Engineer: The target is an ABM domain-containing protein from bacteria: MFLVIWKFEINEKLQKEFEELYGQNGKWVKLFKNDNSYIKTELIKDISQPNIYVTIDHWKSKSIYEKFLKESKVQFEIIDQEGEGLTKSEIKIGWFETLENI

The starting nanobody, numbered sequentially like the target, is: EVQLVESGGGLVQPGGSLRLSCAASGFSFKRYTMAWFRQAPGKEREFVAESMAYNPTKYGASVVGRFTMSRDDSKNTVYLQMNSLRAEDTAVYYCAAKSRHENDDIFDYWGQGTLVTVSS

Predicted structure:
Amino acid sequence: MFLVIWKFEINEKLQKEFEELYGQNGKWVKLFKNDNSYIKTELIKDISQPNIYVTIDHWKSKSIYEKFLKESKVQFEIIDQEGEGLTKSEIKIGWFETLENI
Amino acid sequence: EVQLVESGGGLVQPGGSLRLSCAASGFSFKRYTMAWFRQAPGKEREFVAESMAYNPTKYGASVVGRFTMSRDDSKNTVYLQMNSLRAEDTAVYYCAAKSRHENDDIFDYWGQGTLVTVSS
């Protein structure tokens, strides 16, 4: 399993808008669902730091995600632009693979 | 149309300093990873530095501690401050850009380059 992980510090006045965009009914998840290799996105919130969120995107493989990125470049840029202003920072934690068997 | 335009190259003595600039247009600058590469005559293109908004700057081993990359998102410009220059730093320096969502070393957009010559 392949994971893409981001960490966000949000603009606290825009918490609702951020959760809408990155949540299960938001435009990111809607875009990812166009590919059968997308599994799920977890949007999680730091209990001790309520303006800190993490997204964990689950994909079947790195190579499929890379292909999806190239094919969906315009849509990624549009949704990125919609999210501008919702966050104070956006840190790319990285790309990960599970070490266990499938 | 995407354009990346490098400037600030020239002739400099060993131990000297030089500052390169790369002006970008045609894309959402803050949403892109910007990088510097260099290519010396007869050698393969070498990674120099990479910057993504909010994230730590990454450096090539041969330049860490001597070069500093910075970005000015309001001017759509990245800079490369090169200090303690050596003859080995002589190269054409290229600005490059890729989506911040990508992790590979494949950059979508490249400038034409600016020549830096370090010589007595």
């Amino acid at each position: 399993m392949f994971l893409v992980i981001w960490k966000f510090e949000i603009n606290e006045k825009l918490q609702k808008e951020f959760e809408e965009l990155y949540g299960q009914n938001g435009k990111w998840v809607k875009l990812f669902k166009n590919d059968n290799s997308y599994i799920k996105t977890e949007l999680i919130k730091d209990i001790s730091q309520p303006n800190i969120y993490v997204t964990i995107d689950h994909w079947k493989s790195k190579s499929i995600y890379e292909k999806f990125l190239k094919e969906s470049k315009v849509q990624f840029e549009i949704i990125d632009q919609e999210g501008e202003g919702l966050t104070k920072s956006e840190i790319k934690i990285g790309w990960f693979e599970t070490l266990e068997n499938i | 149309e995407v354009q990346l335009v490098e400037s600030g190259g020239g002739l400099v003595q060993p131990g000297g300093s030089l500052r390169l600039s790369c002006a970008a247009s045609g894309f959402s600058f803050k949403r892109y990873t910007m990088a510097w590469f260099r290519q010396a005559p007869g050698k393969e293109r070498e990674f120099v530095a990479e910057s993504m908004a909010y994230n730590p700057t990454k450096y090539g081993a041969s330049v860490v501690g001597r070069f500093t990359m910075s970005r000015d998102d309001s001017k759509n410009t990245v800079y490369l401050q090169m200090n303690s220059l050596r003859a080995e730093d002589t190269a054409v320096y290229y600005c490059a850009a890729k989506s911040r969502h990508e992790n590979d070393d494949i950059f979508d957009y490249w400038g034409q380059g600016t020549l830096v010559t370090v010589s007595s």

Analyst: Every structure here is modelled, and every effect on binding is a prediction rather than a measurement.

Engineer: Do p.His101Phe and p.Asn103Leu, together in the binder's CDR3, do anything to binding?

Analyst: Yes, they are predicted to strengthen it. Phe101 gives up histidine's hydrogen bond to target Asp80 but still lies against Leu69, Phe76 and Asp80. It also reaches target Trp6 and Trp28, and its backbone bonds to Tyr65. Leu103 trades a hydrogen bond to target Lys92 for contact with Phe2, Lys62 and Tyr65, keeping Trp95. Covering this largely aromatic surface probably outweighs the lost bonds, though neither swap can be credited alone. This variant becomes the current lead.

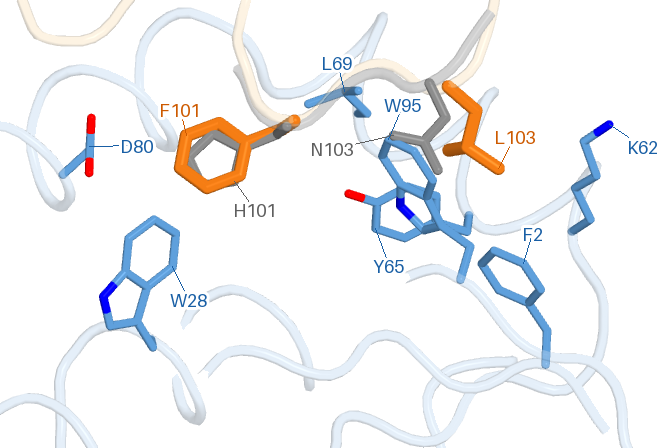
The swaps p.His101Phe and p.Asn103Leu near target Trp28, Tyr65, Leu69 and Trp95, with old side chains gray, new ones orange and target residues blue. Throughout, dashed lines are the polar contacts of just the one model drawn; the text counts only contacts that most of the models share.

Engineer: Do p.Arg31Thr and p.Tyr32Trp in CDR1, with p.Leu103Tyr in CDR3, raise binding?

Analyst: They don't; predicted binding falls sharply. In the current lead, Arg31 forms salt bridges with target Asp80 and Glu90, binder Tyr32 hydrogen-bonds to target Glu77, and Leu103 sits among the target's aromatic rings. The variant cannot be placed reliably, so its contacts are unknown. Removing a positive charge from an acidic patch is one plausible cause.

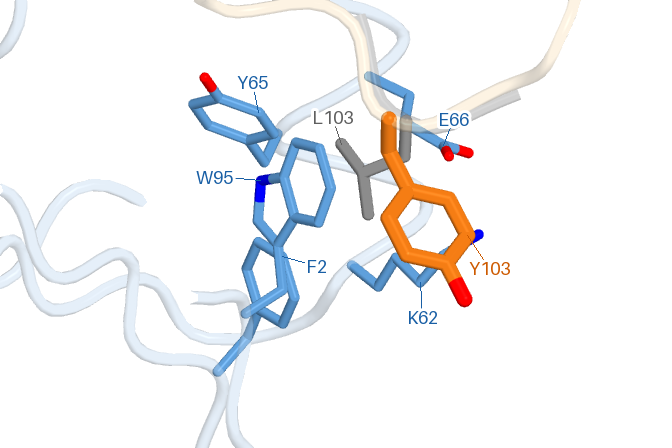
The swap p.Leu103Tyr near target Phe2, Lys62, Tyr65 and Trp95.

Engineer: Imagine the current lead with only p.Asn55Gln, in CDR2. How does its affinity compare?

Analyst: It is expected to be lower. Asn55 hydrogen-bonds to the target's strand backbone at Glu90 and Lys92 and rests against Ile91. Glutamine keeps the Ile91 contact and the Lys92 bond but loses the Glu90 bond, while binder Met52 leaves target Trp6. The amide is the same, so the extra length seems to fit less well.

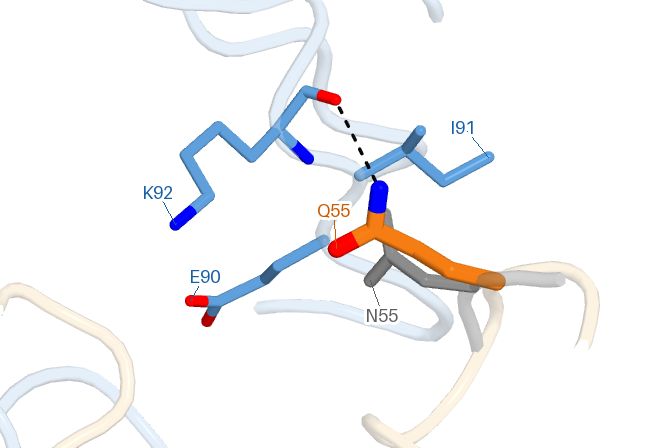
The swap p.Asn55Gln beside target Glu90, Ile91 and Lys92.

Engineer: What does p.Tyr54Ser in CDR2 mean for binding?

Analyst: Improvement, as modelled. Tyrosine lies along target Lys88, Ser89 and Glu90. Serine lets go of Lys88 but hydrogen-bonds to the Glu90 backbone through both its hydroxyl and its own backbone, while binder Asn55 loses its bond there. Binder Ala53 also replaces Met52 against target Trp6. A small side chain probably lets the loop settle against the strand. The swap joins the current lead.

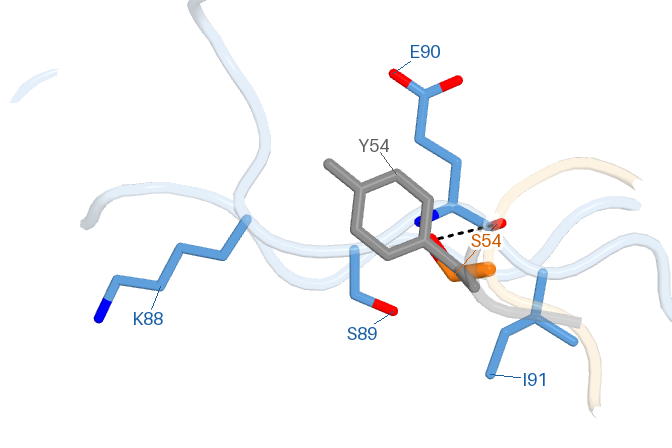
The swap p.Tyr54Ser along target Lys88, Ser89, Glu90 and Ile91.

Engineer: Does p.Asp108Glu in CDR3 affect binding at all?

Analyst: Not really; the prediction is neutral. Either acid forms a salt bridge with target Lys73, whose flexible side chain can presumably accommodate both lengths. The current lead keeps Asp108.

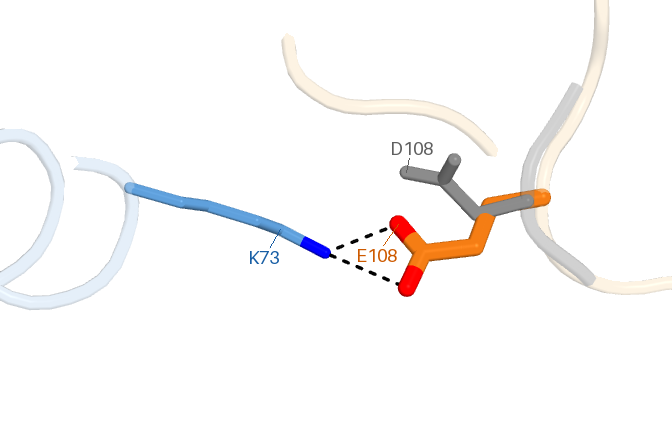
The swap p.Asp108Glu beside target Lys73.

Engineer: Say whether p.Ser54Val in CDR2 with p.Tyr109Leu in CDR3 raises binding.

Analyst: It doesn't; computed binding is far lower, and no dependable arrangement of the complex emerges. Valine lacks the hydroxyl that Ser54 offers the target's Glu90 backbone, and its branching may crowd the strand. Binder Tyr109 only grazes target Lys73, which makes position 54 the likelier cause, but the pair does not settle that.

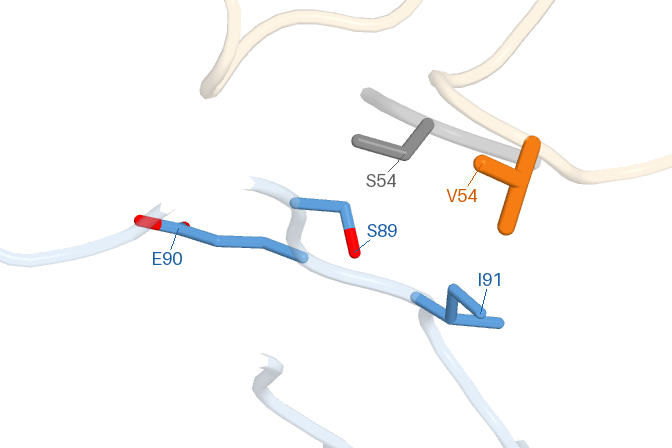
The swap p.Ser54Val beside target Ser89, Glu90 and Ile91.

Engineer: Suppose the current lead takes p.Ala53Gly in CDR2, plus p.Phe101His and p.Asp104Tyr in CDR3. Where does its affinity land?

Analyst: Much lower, by prediction. Gly53 loses alanine's contact with target Trp6. His101 regains the hydrogen bond to target Asp80 but also leaves Trp6. Tyr104 rests against target Glu66, removing a close approach between negative charges. That looks helpful, so uncovering Trp6 may be the dominant cost, although the effects are mixed together.

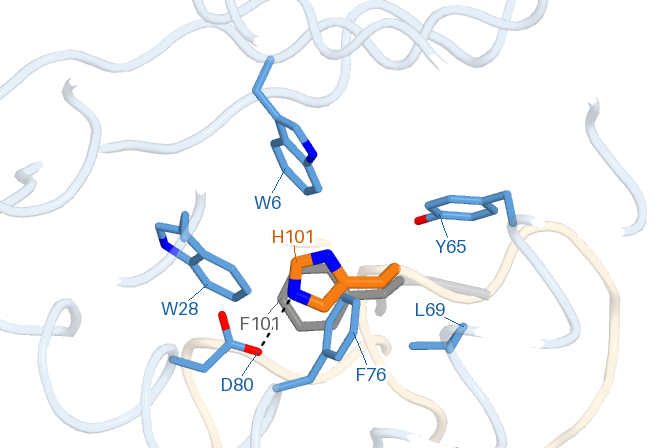
The swap p.Phe101His among target Trp6, Trp28, Leu69, Phe76 and Asp80.

Engineer: What is the short verdict on p.Ser28Thr in CDR1 with p.Asn55Asp in CDR2?

Analyst: A steep predicted decline. Thr28 gains a hydrogen bond to target Gln81, which serine hardly reaches. Asp55, however, loses asparagine's hold on target Ile91 and Lys92, and binder Ser54 loses its backbone pairing with target Glu90. Aspartate's side chain cannot donate a hydrogen bond and brings negative charge near Glu90, which could loosen the loop.

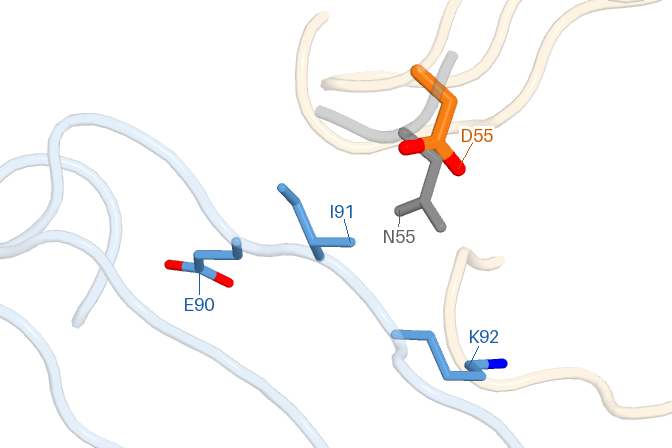
The swap p.Asn55Asp beside target Glu90, Ile91 and Lys92.

Engineer: Do the CDR3 swaps p.Ser99Glu, p.Asp104His and p.Tyr109Pro change binding?

Analyst: Yes, they are expected to weaken it greatly. In the current lead, Ser99 and Tyr109 merely brush target Lys73, and binder Asp104 sits near the like charge of target Glu66. Those contacts don't explain the loss, and the variant has no trustworthy bound structure. Proline might distort the base of the loop.

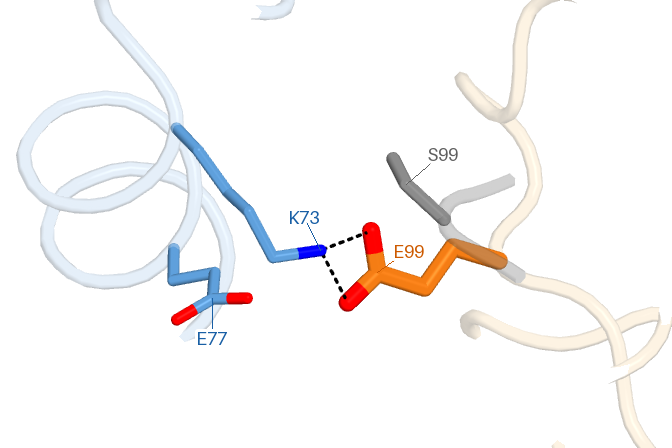
The swap p.Ser99Glu near target Lys73 and Glu77.

Engineer: Does binding rise with p.Arg31Phe, p.Asn55Tyr and p.Leu103Ile, one in each CDR?

Analyst: No, it is predicted to drop heavily, and the binder's placement becomes uncertain. The swaps remove the charge that pairs with target Asp80 and Glu90, replace the amide bonded to target Lys92 with a bulky ring, and reshape the side chain against target Trp95. Any of these could contribute.

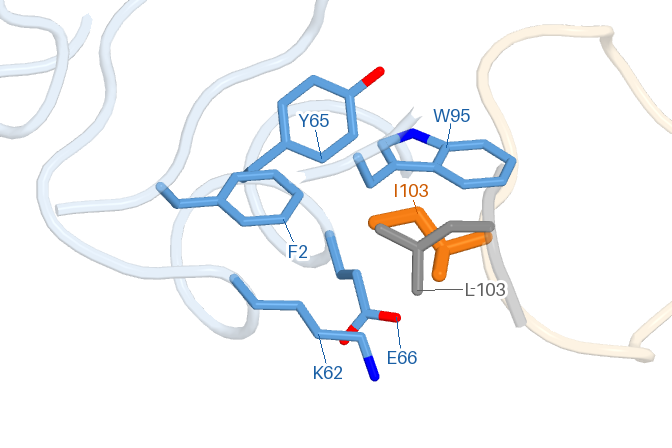
The swap p.Leu103Ile near target Phe2, Lys62, Tyr65 and Trp95.

Engineer: Picture the current lead with p.Ser28Asn in CDR1 and p.Glu102Thr and p.Leu103Phe in CDR3. How does affinity compare?

Analyst: Modelled affinity is higher. Asn28 exchanges a faint contact with target Gln81 for a hydrogen bond to Glu84. Where Glu102 leans on target Leu69, Thr102 hydrogen-bonds to target Glu66. Phe103 keeps target Lys62 and Trp95, gives up Phe2 and Tyr65, and bonds to Glu66 through its backbone. Binder Tyr109 also gains a bond to target Lys73. Neutral hydrogen-bond donors plausibly suit these acidic residues, but the credit belongs to the set. All three swaps enter the current lead.

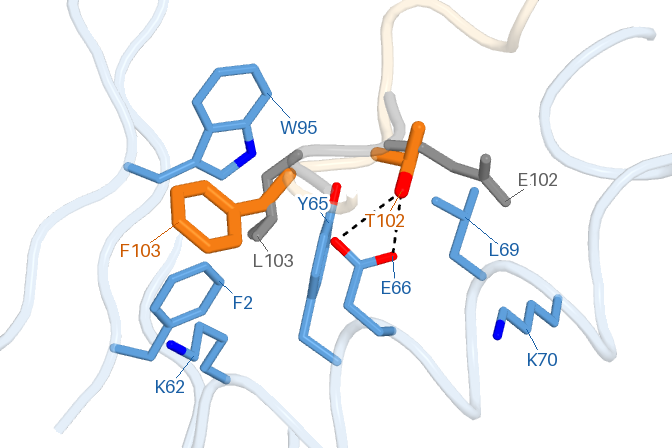
The swaps p.Leu103Phe and p.Glu102Thr near target Lys62, Glu66, Leu69 and Trp95.

Engineer: Sum up the effect of p.Arg31Trp in CDR1.

Analyst: A large decline in predicted binding. Arginine pairs with target Asp80 and Glu90 and lies against Glu84. Tryptophan instead meets target Glu77, with which binder Tyr32 loses contact, and binder Thr102 loses its bond to target Glu66. This lone swap suggests that bulk cannot substitute for positive charge in the acidic patch.

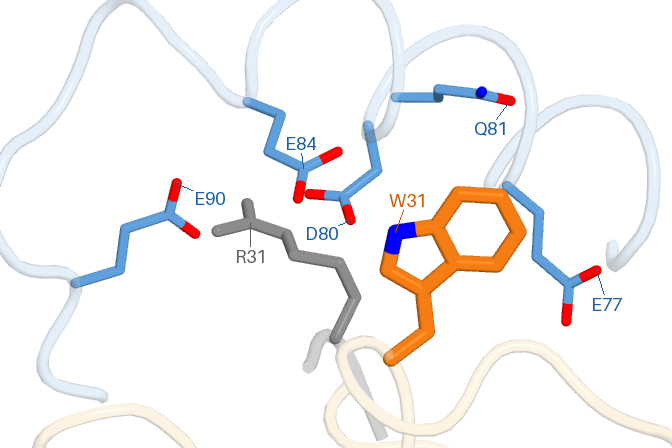
The swap p.Arg31Trp among target Glu77, Asp80, Glu84 and Glu90.

Engineer: Does p.Ala53Gly in CDR2 do anything by itself?

Analyst: Yes, it weakens computed binding. Alanine's methyl group touches target Trp6, whereas glycine makes no lasting contact, and neighbouring binder Ser54 loses its packing against target Glu90. Both the missing methyl and a more flexible backbone may matter.

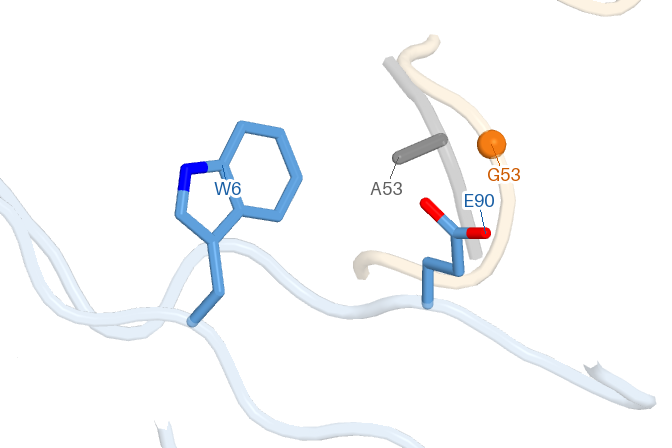
The swap p.Ala53Gly near target Trp6 and Glu90.

Engineer: Say whether p.Asp108Glu raises binding now that CDR3 has changed.

Analyst: It doesn't; predicted binding is flat again. The salt bridge to target Lys73 survives, and the longer side chain adds no new contact. Asp108 stays.

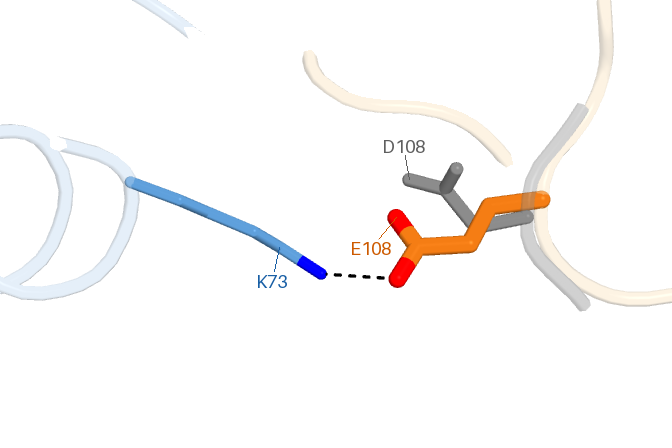
The swap p.Asp108Glu next to target Lys73.

Engineer: Imagine a variant differing only by p.Asn55Glu in CDR2. What happens to affinity?

Analyst: It is expected to be far lower than the current lead's. Glutamate loses asparagine's contact with target Ile91 and its bond to the Lys92 backbone, and only skims that lysine. Binder Met52, Ala53 and Ser54 lose contacts too. As with aspartate, an acid apparently cannot replace the amide's donor, even with a lysine nearby.

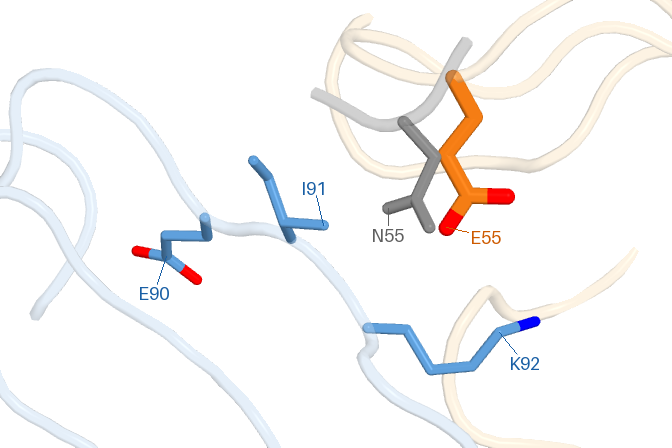
The swap p.Asn55Glu beside target Glu90, Ile91 and Lys92.

Engineer: What is the binding consequence of p.Tyr109Phe in CDR3?

Analyst: None, or near enough, in the prediction. Removing the hydroxyl removes the hydrogen bond to target Lys73, and phenylalanine finds no stable partner. That bond seems to be worth little, perhaps because binder Asp108 already pairs with the same lysine. The current lead retains Tyr109.

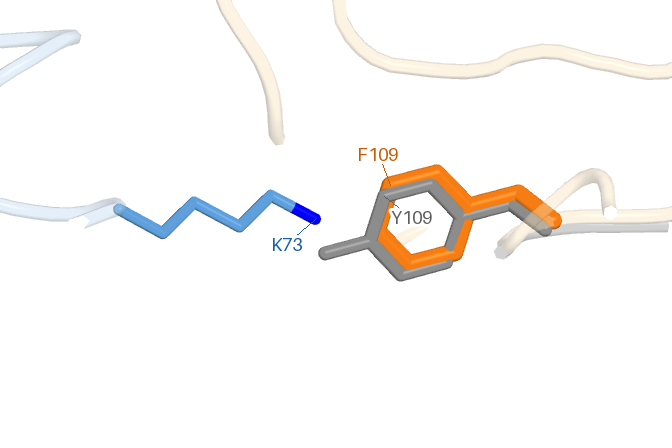
The swap p.Tyr109Phe near target Lys73.

Engineer: Do p.Lys30Arg in CDR1 and p.Arg100Phe in CDR3 make a difference?

Analyst: Yes, modelled binding is much weaker. Arg30 keeps lysine's charge but not its salt bridge to target Glu84. Phe100 loses arginine's salt bridge to target Glu90 and its contact with Trp6, gaining a backbone bond to Lys92. Binder Thr102 and Phe103 also lose their bonds to target Glu66. Lost charge pairing is a likely cause, though each swap's share is unknown.

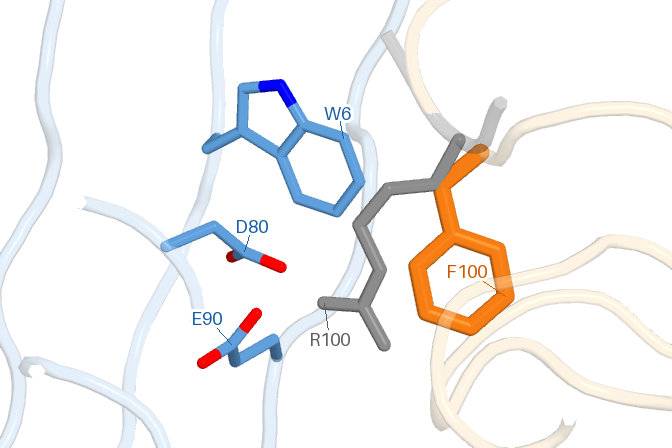
The swap p.Arg100Phe among target Trp6, Asp80 and Glu90.

Engineer: Does p.Asn28Leu in CDR1, with p.Arg100Lys and p.Phe103Leu in CDR3, raise binding?

Analyst: No, the combination lowers predicted binding. Leu28 touches target Gln81 instead of bonding to Glu84. Lys100 preserves the contacts with target Trp6 and Glu90 and adds a salt bridge to Asp80. Leu103 regains target Phe2, but both it and binder Thr102 lack the bonds to target Glu66. The lost hydrogen bonds may outweigh the gains, so this says little about lysine alone.

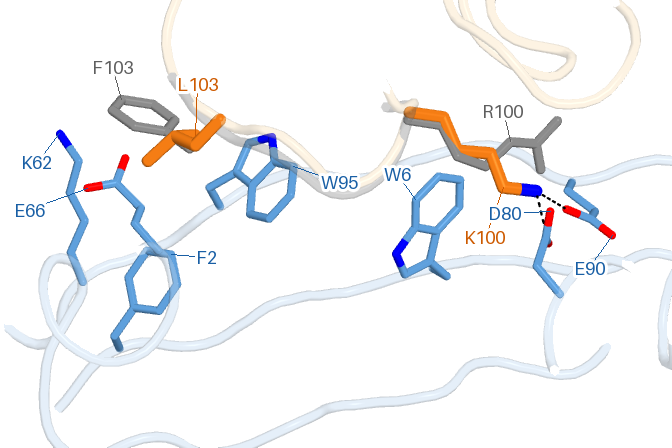
The swaps p.Phe103Leu and p.Arg100Lys near target Trp6, Glu66, Asp80, Glu90 and Trp95.

Engineer: Suppose the current lead carries p.Tyr32Trp in CDR1, with p.Arg100Pro and p.Phe101Trp in CDR3. How does its affinity compare?

Analyst: Computed affinity is far lower. Trp32 hydrogen-bonds to target Asp80 instead of Glu77. Pro100 stays against target Trp6 but loses the Glu90 salt bridge, while binder Trp101 leaves Trp6 and reaches Glu77. The whole binder shifts, and its Lys30 parts from target Glu84. Larger rings and a rigid proline may together force a poorer fit.

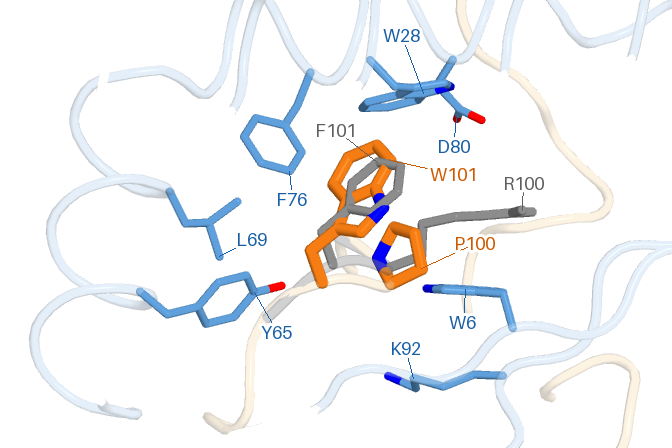
The swaps p.Phe101Trp and p.Arg100Pro among target Trp6, Trp28, Phe76, Asp80 and Lys92.

Engineer: Which design comes out best overall?

Analyst: The current lead, which differs from the start by p.Ser28Asn, p.Tyr54Ser, p.His101Phe, p.Glu102Thr and p.Asn103Phe. It is predicted to bind far better than the starting nanobody, and its interface is modelled with confidence.

Its sequence is: EVQLVESGGGLVQPGGSLRLSCAASGFNFKRYTMAWFRQAPGKEREFVAESMASNPTKYGASVVGRFTMSRDDSKNTVYLQMNSLRAEDTAVYYCAAKSRFTFDDIFDYWGQGTLVTVSS

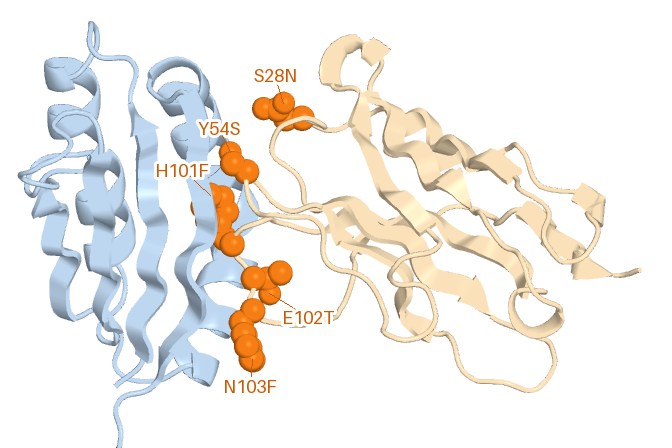
The whole final complex, with the target pale blue, the binder pale orange and side chains that differ from the start as orange spheres.

Engineer: What does this target want from a binder?

Analyst: The predictions favor hydrophobic contact bordered by matched charges and hydrogen bonds. In CDR3, that means Phe101 against target Trp6, Trp28, Leu69 and Phe76, a hydrophobic residue such as Phe103 against target Trp95, and Thr102 bonding to target Glu66, although these preferences come from combined swaps.

Along the target's strand from Ser89 to Lys92, they favor compact CDR2 residues: Ser54 and Asn55 bond to the backbone, while Ala53 reaches target Trp6. The acidic patch of target Asp80, Glu84 and Glu90 calls for positive charge, most clearly at binder Arg31 and probably at Lys30 and Arg100, with Asn28 as a neutral donor. Near target Lys73 there is more freedom, since binder position 108 accepts either acid and position 109 can lose its hydroxyl.

For predicted affinity, avoid an acid or a longer amide at binder position 55, glycine at 53, a bulky ring at 54 and loss of the charge at 31. Treat proline in CDR3 with caution too, though it appears only alongside other swaps.